Scientist: The target is a short-chain dehydrogenase/reductase (SDR) from Pseudomonadota.

Its sequence is: MLVNNAGLLRAGGIETIDLDAWNAMLQVNLTGYMLCAQAFGRAMLARGSGAIVHVASIAARHPQTHSGAYSASKAAVAMLARQLAAEWGPRGIRSNTVCPGMIRTPLSESFYADGDIEARRSAMTASRRIGRPDDIANVVAFLASPRAGYVNGAELVVDGGLDAMLMDLVPRPGYEAGAK

The starting minibinder is: SEYEKAIKEVKEAYKKAFGKEPNPPILEYLLATYDLIKGDKKKLKSVLKLLKGKSDEEQNLILIKIMIKLSKEGKI

The two are predicted to dock like this:
């Protein structure tokens, strides 16, 4: 089993993003996943079995503004996962993508030092909370397990329903709970 | 499993060198590097010396460059 979970984010709008910062994100977030797949894939291909889980992001599906190459790199990771499924599936290897939403991690902990930010972000999800690392780990474990034996080339959004809430962000007077 | 053993060995080596756990991106790239050097603990120690004094972001960049070099050598 391989779990690709690296991520580098260096802020910048496309207008002015530093080229070295742009390339660094692509190297860490995309090239690194390909190299890990090669390194661990040799043994999987030799024995004719294995599972790879790529951790992308909801930023792969919806652009995160002023995040340099991050969204582009995560979208490319999702495509790499599908390419691995197509190329290595006949060799007995499954390759799937997890797209996490907002997860409380050591890297994101500073965002939640402001309790207002946590409440606001939680309200954006259908599940009304920020995810925890175990919410992702459980899905990764499932995708890597024999119970996911027919799941290959799939992209699984694990975001507490954030992706489904786009239209709920549009104010619609008269449609809120308790409106009349 | 062999993968779980590699995780423990890499985490222990990193903690010995830096006094803290590696963050997930660093751990993942160290594991891939460790695989490319075929579990050679002396080479792992040499890799970790290259990471000393570097920020987490710089460590990831150094590790990706090492992996690129090792991958090219393995293909020759």
């Amino acid at each position: 089993m391989l779990v690709n979970n690296a991520g580098l984010l260096r802020a910048g709008g496309i207008e002015t993003i530093d080229l070295d910062a742009w390339n660094a994100m692509l190297q860490v977030n995309l090239t690194g996943y390909m190299l890990c797949a090669q390194a661990f894939g040799r043994a999987m291909l030799a024995r004719g079995s294995g599972a790879i889980v790529h951790v992308a992001s909801i930023a792969a599906r919806h652009p995160q503004t002023h995040s340099g190459a991050y969204s582009a790199s995560k979208a490319a990771v999702a495509m790499l996962a599908r390419q691995l499924a197509a190329e290595w599936g006949p060799r007995g290897i499954r390759s799937n993508t997890v797209c996490p939403g907002m997860i409380r991690t050591p890297l994101s902990e500073s965002f939640y030092a402001d309790g207002d930010i946590e409440a606001r972000r939680s309200a954006m999800t259908a599940s009304r909370r920020i995810g925890r690392p175990d919410d992702i780990a459980n899905v990764v474990a499932f995708l890597a397990s024999p119970r996911a034996g027919y799941v290959n080339g799939a992209e699984l959004v694990v975001d507490g329903g954030l992706d489904a809430m786009l239209m709920d962000l549009v104010p619609r007077p008269g449609y809120e709970a308790g409106a009349k | 499993s062999e993968y779980e053993k590699a995780i423990k060995e890499v985490k222990e080596a990193y903690k010995k060198a830096f006094g803290k756990e590696p963050n997930p991106p660093i751990l993942e790239y160290l594991l891939a590097t460790y695989d490319l050097i075929k579990g050679d603990k002396k080479k792992l120690k040499s890799v970790l010396k290259l990471l000393k004094g570097k920020s987490d972001e710089e460590q990831n960049l150094i590790l990706i460059k090492i992996m690129i070099k090792l991958s090219k050598e393995g293909k020759i």

All structures and effects on binding here are computed, not measured.

What happens with P25→S, E28→Q and S71→L together in the binder?

Colleague: The variant ranks better than the start and becomes the current lead. On helix 2, S25 stays against target A6, as proline does. E28 hydrogen-bonds to the backbone of target N4 and N5, while Q28 bonds to both residues and also reaches C36. On helix 4, L71 rests against target Q38, which serine only grazes. The fit appears closer, but the gain can't be assigned to one replacement.

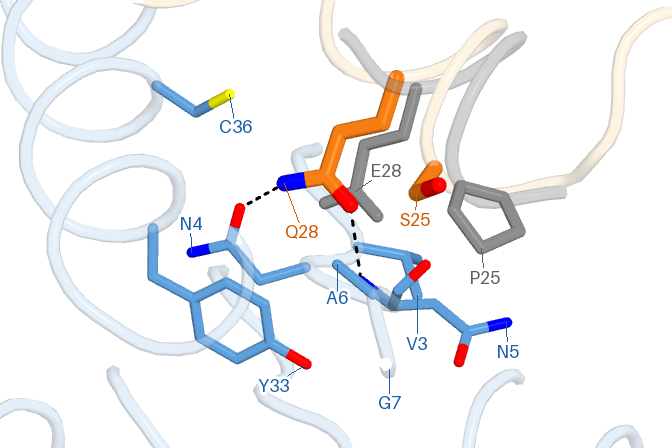
Binder E28→Q and P25→S near target N4, N5, A6 and C36, with old side chains gray, new ones orange and target residues blue. The close-ups each come from a single predicted structure, whose polar contacts are dashed; the text counts only contacts that most of the models share.

Scientist: What about I68→A on helix 4?

Colleague: Predicted affinity increases, so it is carried forward. Both side chains contact target L35. The smaller one may ease crowding, though the contacts don't explain the gain.

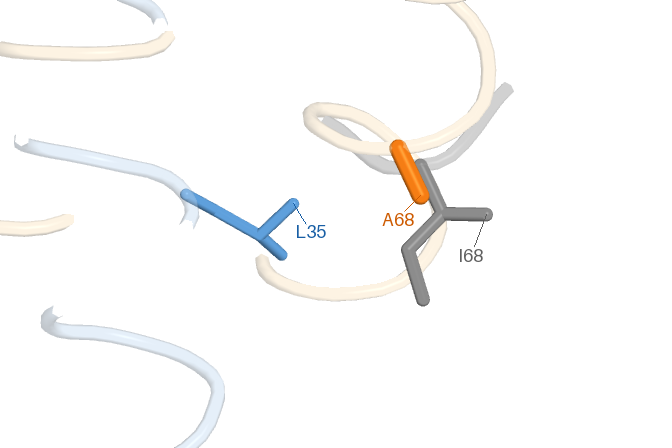
Binder I68→A beside target L35.

Scientist: And L71→A, a turn further along?

Colleague: That scores below the current lead, so leucine stays. It lies against target L35 and Q38, whereas alanine only brushes Q38. The lost reach probably matters more than a new contact between binder I76 and target R42.

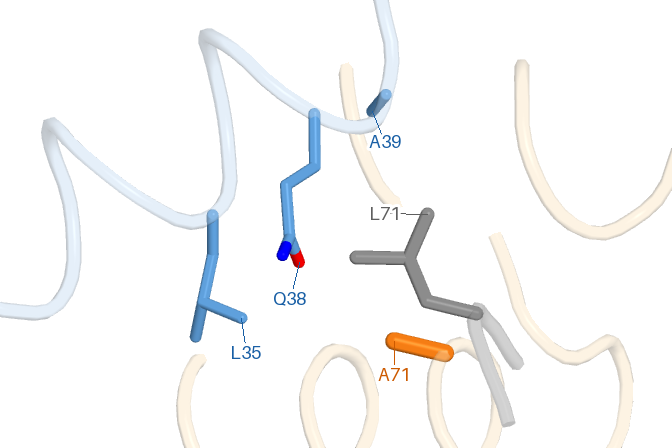
Binder L71→A near target L35, Q38 and A39.

Scientist: How does Y29→F on helix 2 fare?

Colleague: It ranks about the same, and tyrosine is retained. Phenylalanine gives up the hydrogen bond to the backbone of target V28, but its ring covers A6, V28, G32 and C36. This suggests the hydroxyl adds little.

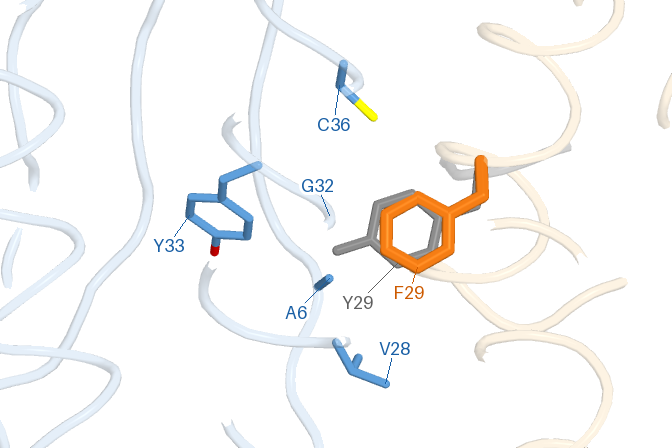
Binder Y29→F among target A6, V28, G32 and C36.

Scientist: What does N60→Q do on helix 4?

Colleague: Predicted affinity is essentially unchanged, and N60 stays. Either amide side chain leans on target V28, and the extra length finds no new partner.

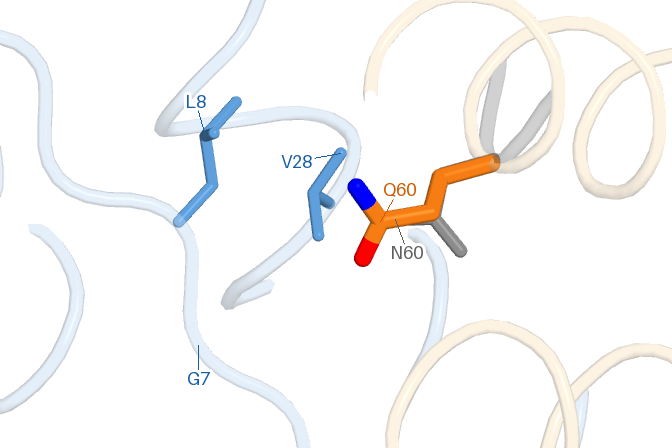
Binder N60→Q near target L8 and V28.

Scientist: Back on helix 2, what about Y29→T?

Colleague: It ranks worse and is dropped. Threonine only skims target C36, losing the ring's contacts with A6 and G32 and the bond to V28. Since phenylalanine is tolerated, the missing ring is the likely cause. Target G32 has no side chain, leaving room that a broad aromatic group can fill.

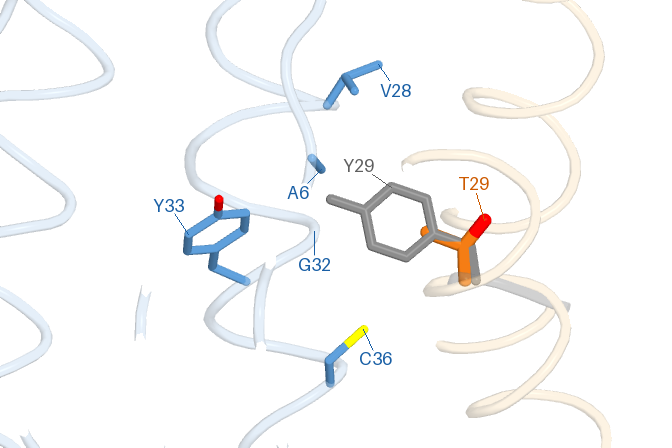
Binder Y29→T among target A6, V28, G32 and C36.

Scientist: Suppose Y29→T comes with I64→E and M67→T on helix 4?

Colleague: That scores far below the current lead. The ring is lost again, and T67 scarcely reaches target L35, where methionine rests. I64 sits among target Q27, V28, G32 and L35. Glutamate there gains a hydrogen bond to Q27 but loses V28 and brings charge to a largely nonpolar patch. All three replacements may contribute, and none is kept.

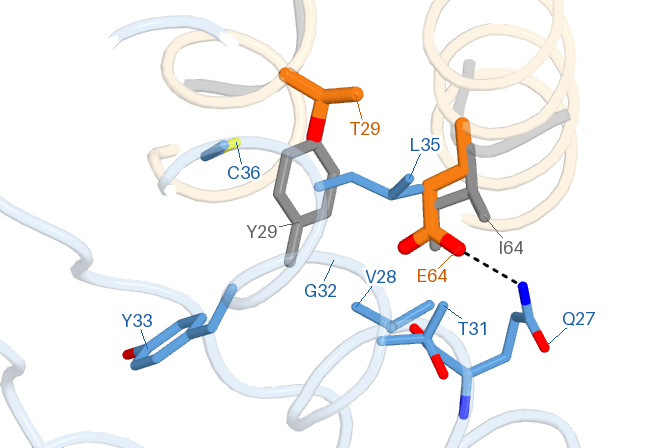
Binder I64→E and Y29→T near target Q27, V28, G32, L35 and C36.

Scientist: What is the effect of E57→F, also on helix 4?

Colleague: It is expected to reduce affinity, so E57 remains. Phenylalanine still touches target L8 and R10 and adds A24 and V28, but it can't form glutamate's salt bridge with R10. The charge pair seems to be worth more than the added nonpolar contact.

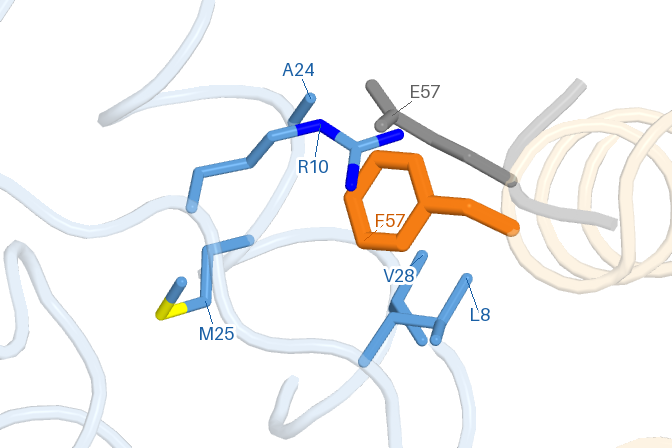
Binder E57→F near target L8, R10, A24 and V28.

Scientist: And L36→M on helix 2?

Colleague: Predicted affinity decreases, and leucine is kept. Both residues meet target A39, so the contacts offer no clear reason. Branched leucine may fit better than the more flexible methionine.

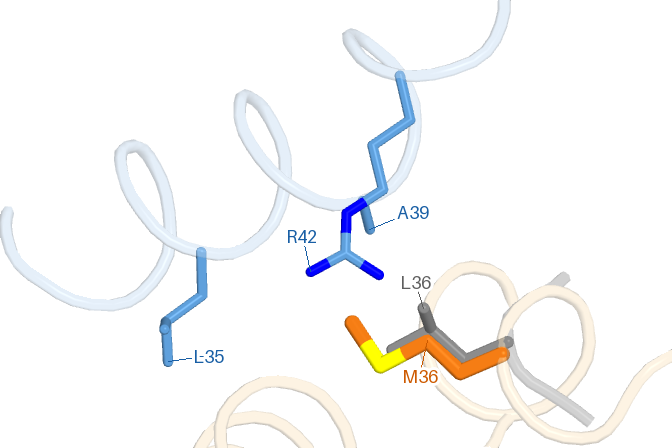
Binder L36→M near target L35, A39 and R42.

Scientist: How about P24→S and Y29→Q on helix 2, with L61→Y on helix 4?

Colleague: This variant ranks far worse and is set aside. S24 hydrogen-bonds to the backbone of target N5, which proline hardly reaches. However, Q29 trades tyrosine's broad coverage for a glancing touch on target V28. Y61 has no stable target contact, whereas leucine meets A24, Q27 and V28. Lost packing on both helices probably outweighs the new bond, though the effects can't be separated.

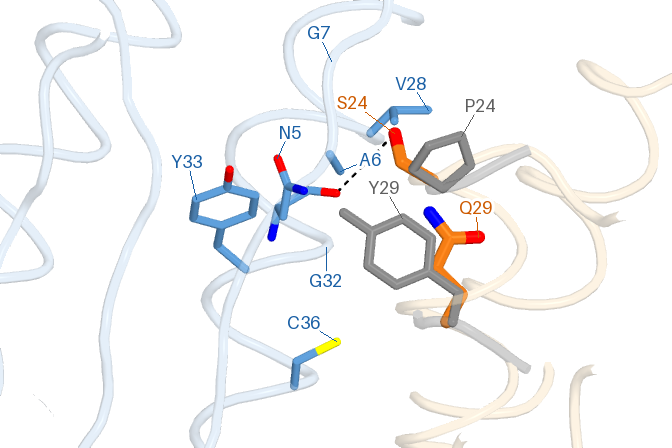
Binder Y29→Q and P24→S near target N5, A6, V28, G32 and C36.

Scientist: What happens with L31→A on helix 2?

Colleague: It scores above the current lead and takes its place. Neither side chain does more than graze target F40, and the changes appear elsewhere. On helix 1, binder E2 gains a salt bridge with target R47, while binder Y3 meets target L2 and bonds to the backbone of V3. Binder Y29 loses contact with target A6. Removing bulk may let helix 1 settle closer to the target.

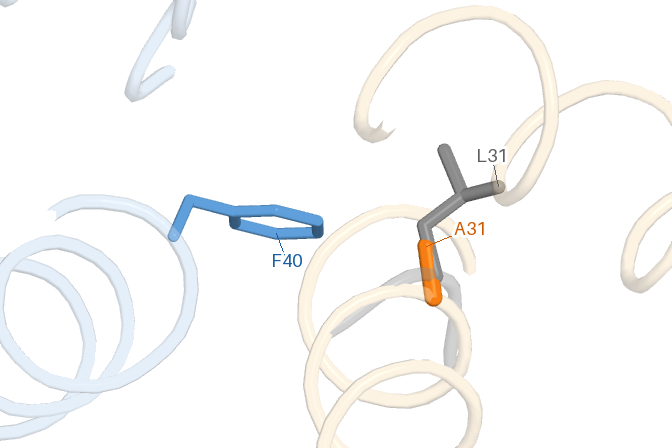
Binder L31→A beside target F40.

Scientist: What about L71→Y on helix 4?

Colleague: That ranks worse, so L71 stays. Tyrosine keeps contact with target Q38 but loses L35, and binder A68 parts from target L35 too. With alanine also unfavorable, this position seems to suit a medium-sized aliphatic side chain.

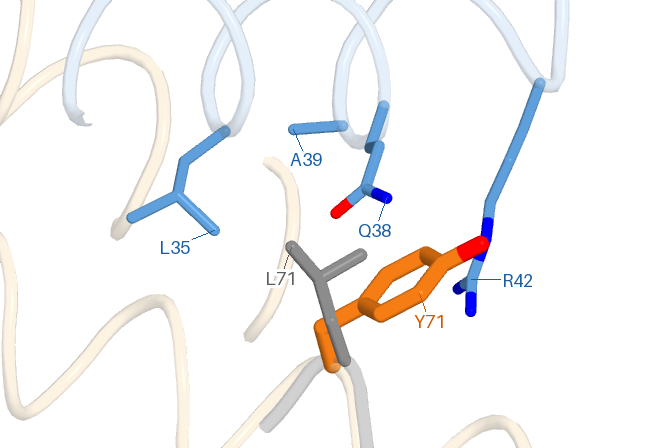
Binder L71→Y near target L35, Q38, A39 and R42.

Scientist: And reversing a charge on helix 1, with E2→R?

Colleague: It scores about level with the current lead, which keeps E2. The salt bridge to target R47 disappears, and arginine lies against A43 instead. Either that bridge contributes little or the new contact makes up for it.

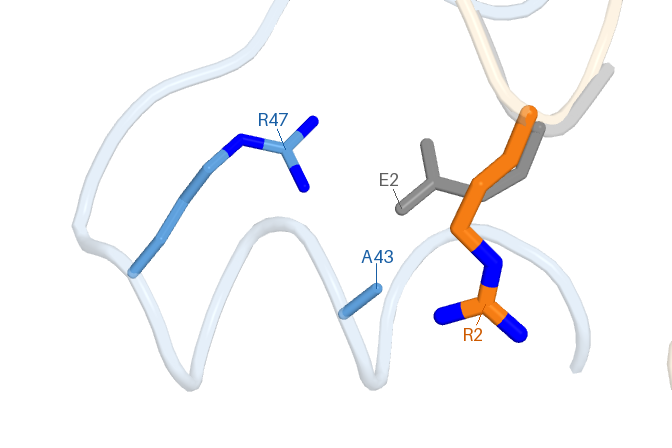
Binder E2→R near target A43 and R47.

Scientist: How does L36→R on helix 2 compare?

Colleague: Predicted affinity decreases sharply, and the replacement is dropped. Arginine loses leucine's contact with target A39 and finds no lasting partner. Binder Y3, E4 and A68 also lose packing against target V3, M1 and L35, respectively. A long, charged side chain at this nonpolar spot may disturb how the whole binder sits.

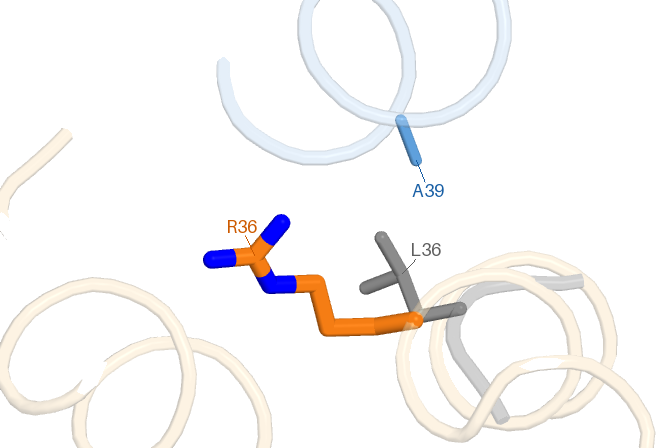
Binder L36→R beside target A39.

Scientist: What does Q28→R do on the same helix?

Colleague: It is expected to reduce affinity, so glutamine remains. Arginine still touches target N4 and C36, but lacks the hydrogen bonds to N4 and the N5 backbone. Helix 1 also loses contacts with target M1, F40 and R47. Glutamine's shorter, neutral amide probably matches this polar site better.

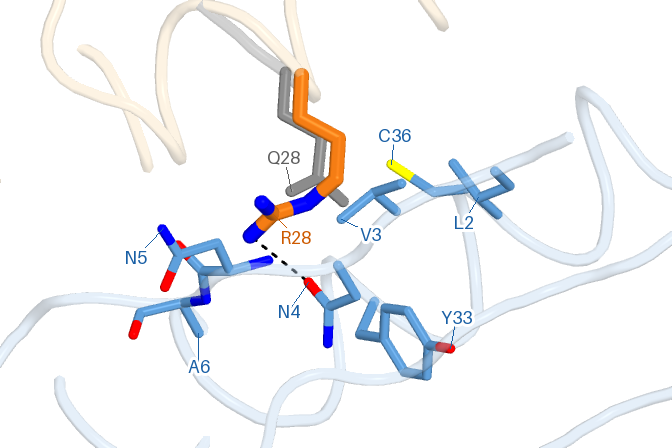
Binder Q28→R near target N4, N5 and C36.

Scientist: And A32→L and D35→M on helix 2, with I64→T on helix 4?

Colleague: The variant ranks far worse and isn't kept. Binder L32 still meets target C36 and F40, and M35, like aspartate, meets F40. T64 hydrogen-bonds to target Q27 but gives up V28, G32 and L35. Helix 1 loses its bonds to target R47 and V3 and its contact with L2. Lost nonpolar coverage at 64 and crowding near F40 are both plausible causes, but neither is isolated.

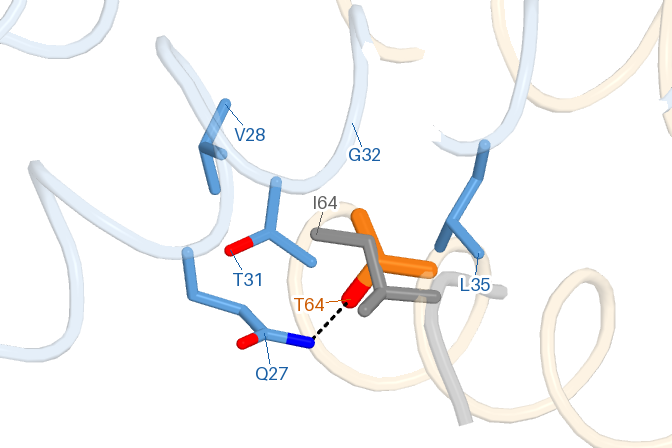
Binder I64→T near target Q27, V28, G32 and L35.

Scientist: Which design ranks best overall?

Colleague: The one carrying P25→S, E28→Q, L31→A, I68→A and S71→L. It ranks far better than the start, and its interface is predicted with confidence.

Its sequence is: SEYEKAIKEVKEAYKKAFGKEPNPSILQYLAATYDLIKGDKKKLKSVLKLLKGKSDEEQNLILIKIMAKLLKEGKI

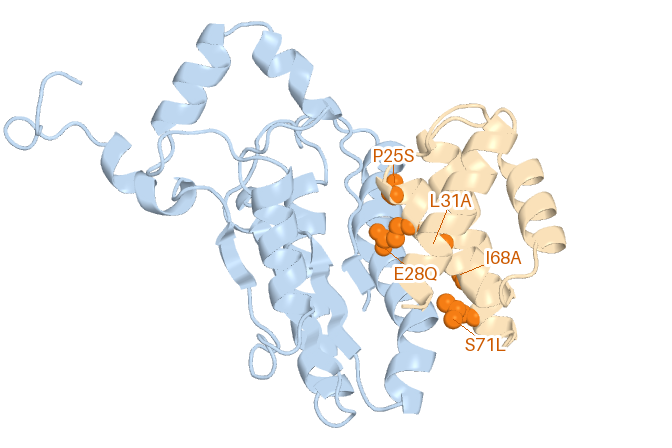
The final complex, with the target pale blue, the binder pale orange and side chains that differ from the start as orange spheres.

Scientist: So what does this target want from a binder?

Colleague: The predictions favor well-fitted nonpolar side chains along the target's helical surface from A24 to F40. That means an aromatic ring at binder position 29 over target G32 and C36, leucine at 36 against target A39, and leucine at 71 against target L35 and Q38. Binder L61, I64 and M67 appear to serve the same role, though they change only in combined variants. Alanine is preferred to the bulkier starting residues at binder positions 31 and 68.

Among polar contacts, the predictions favor glutamine at 28 for target N4 and N5, and glutamate at 57 for target R10. The binder's Y29 hydroxyl and E2 salt bridge look dispensable. The changes to avoid, by these rankings, are losing the ring at 29, arginine at 28 or 36, methionine at 36, alanine or tyrosine at 71, phenylalanine at 57, and probably polar side chains at 64.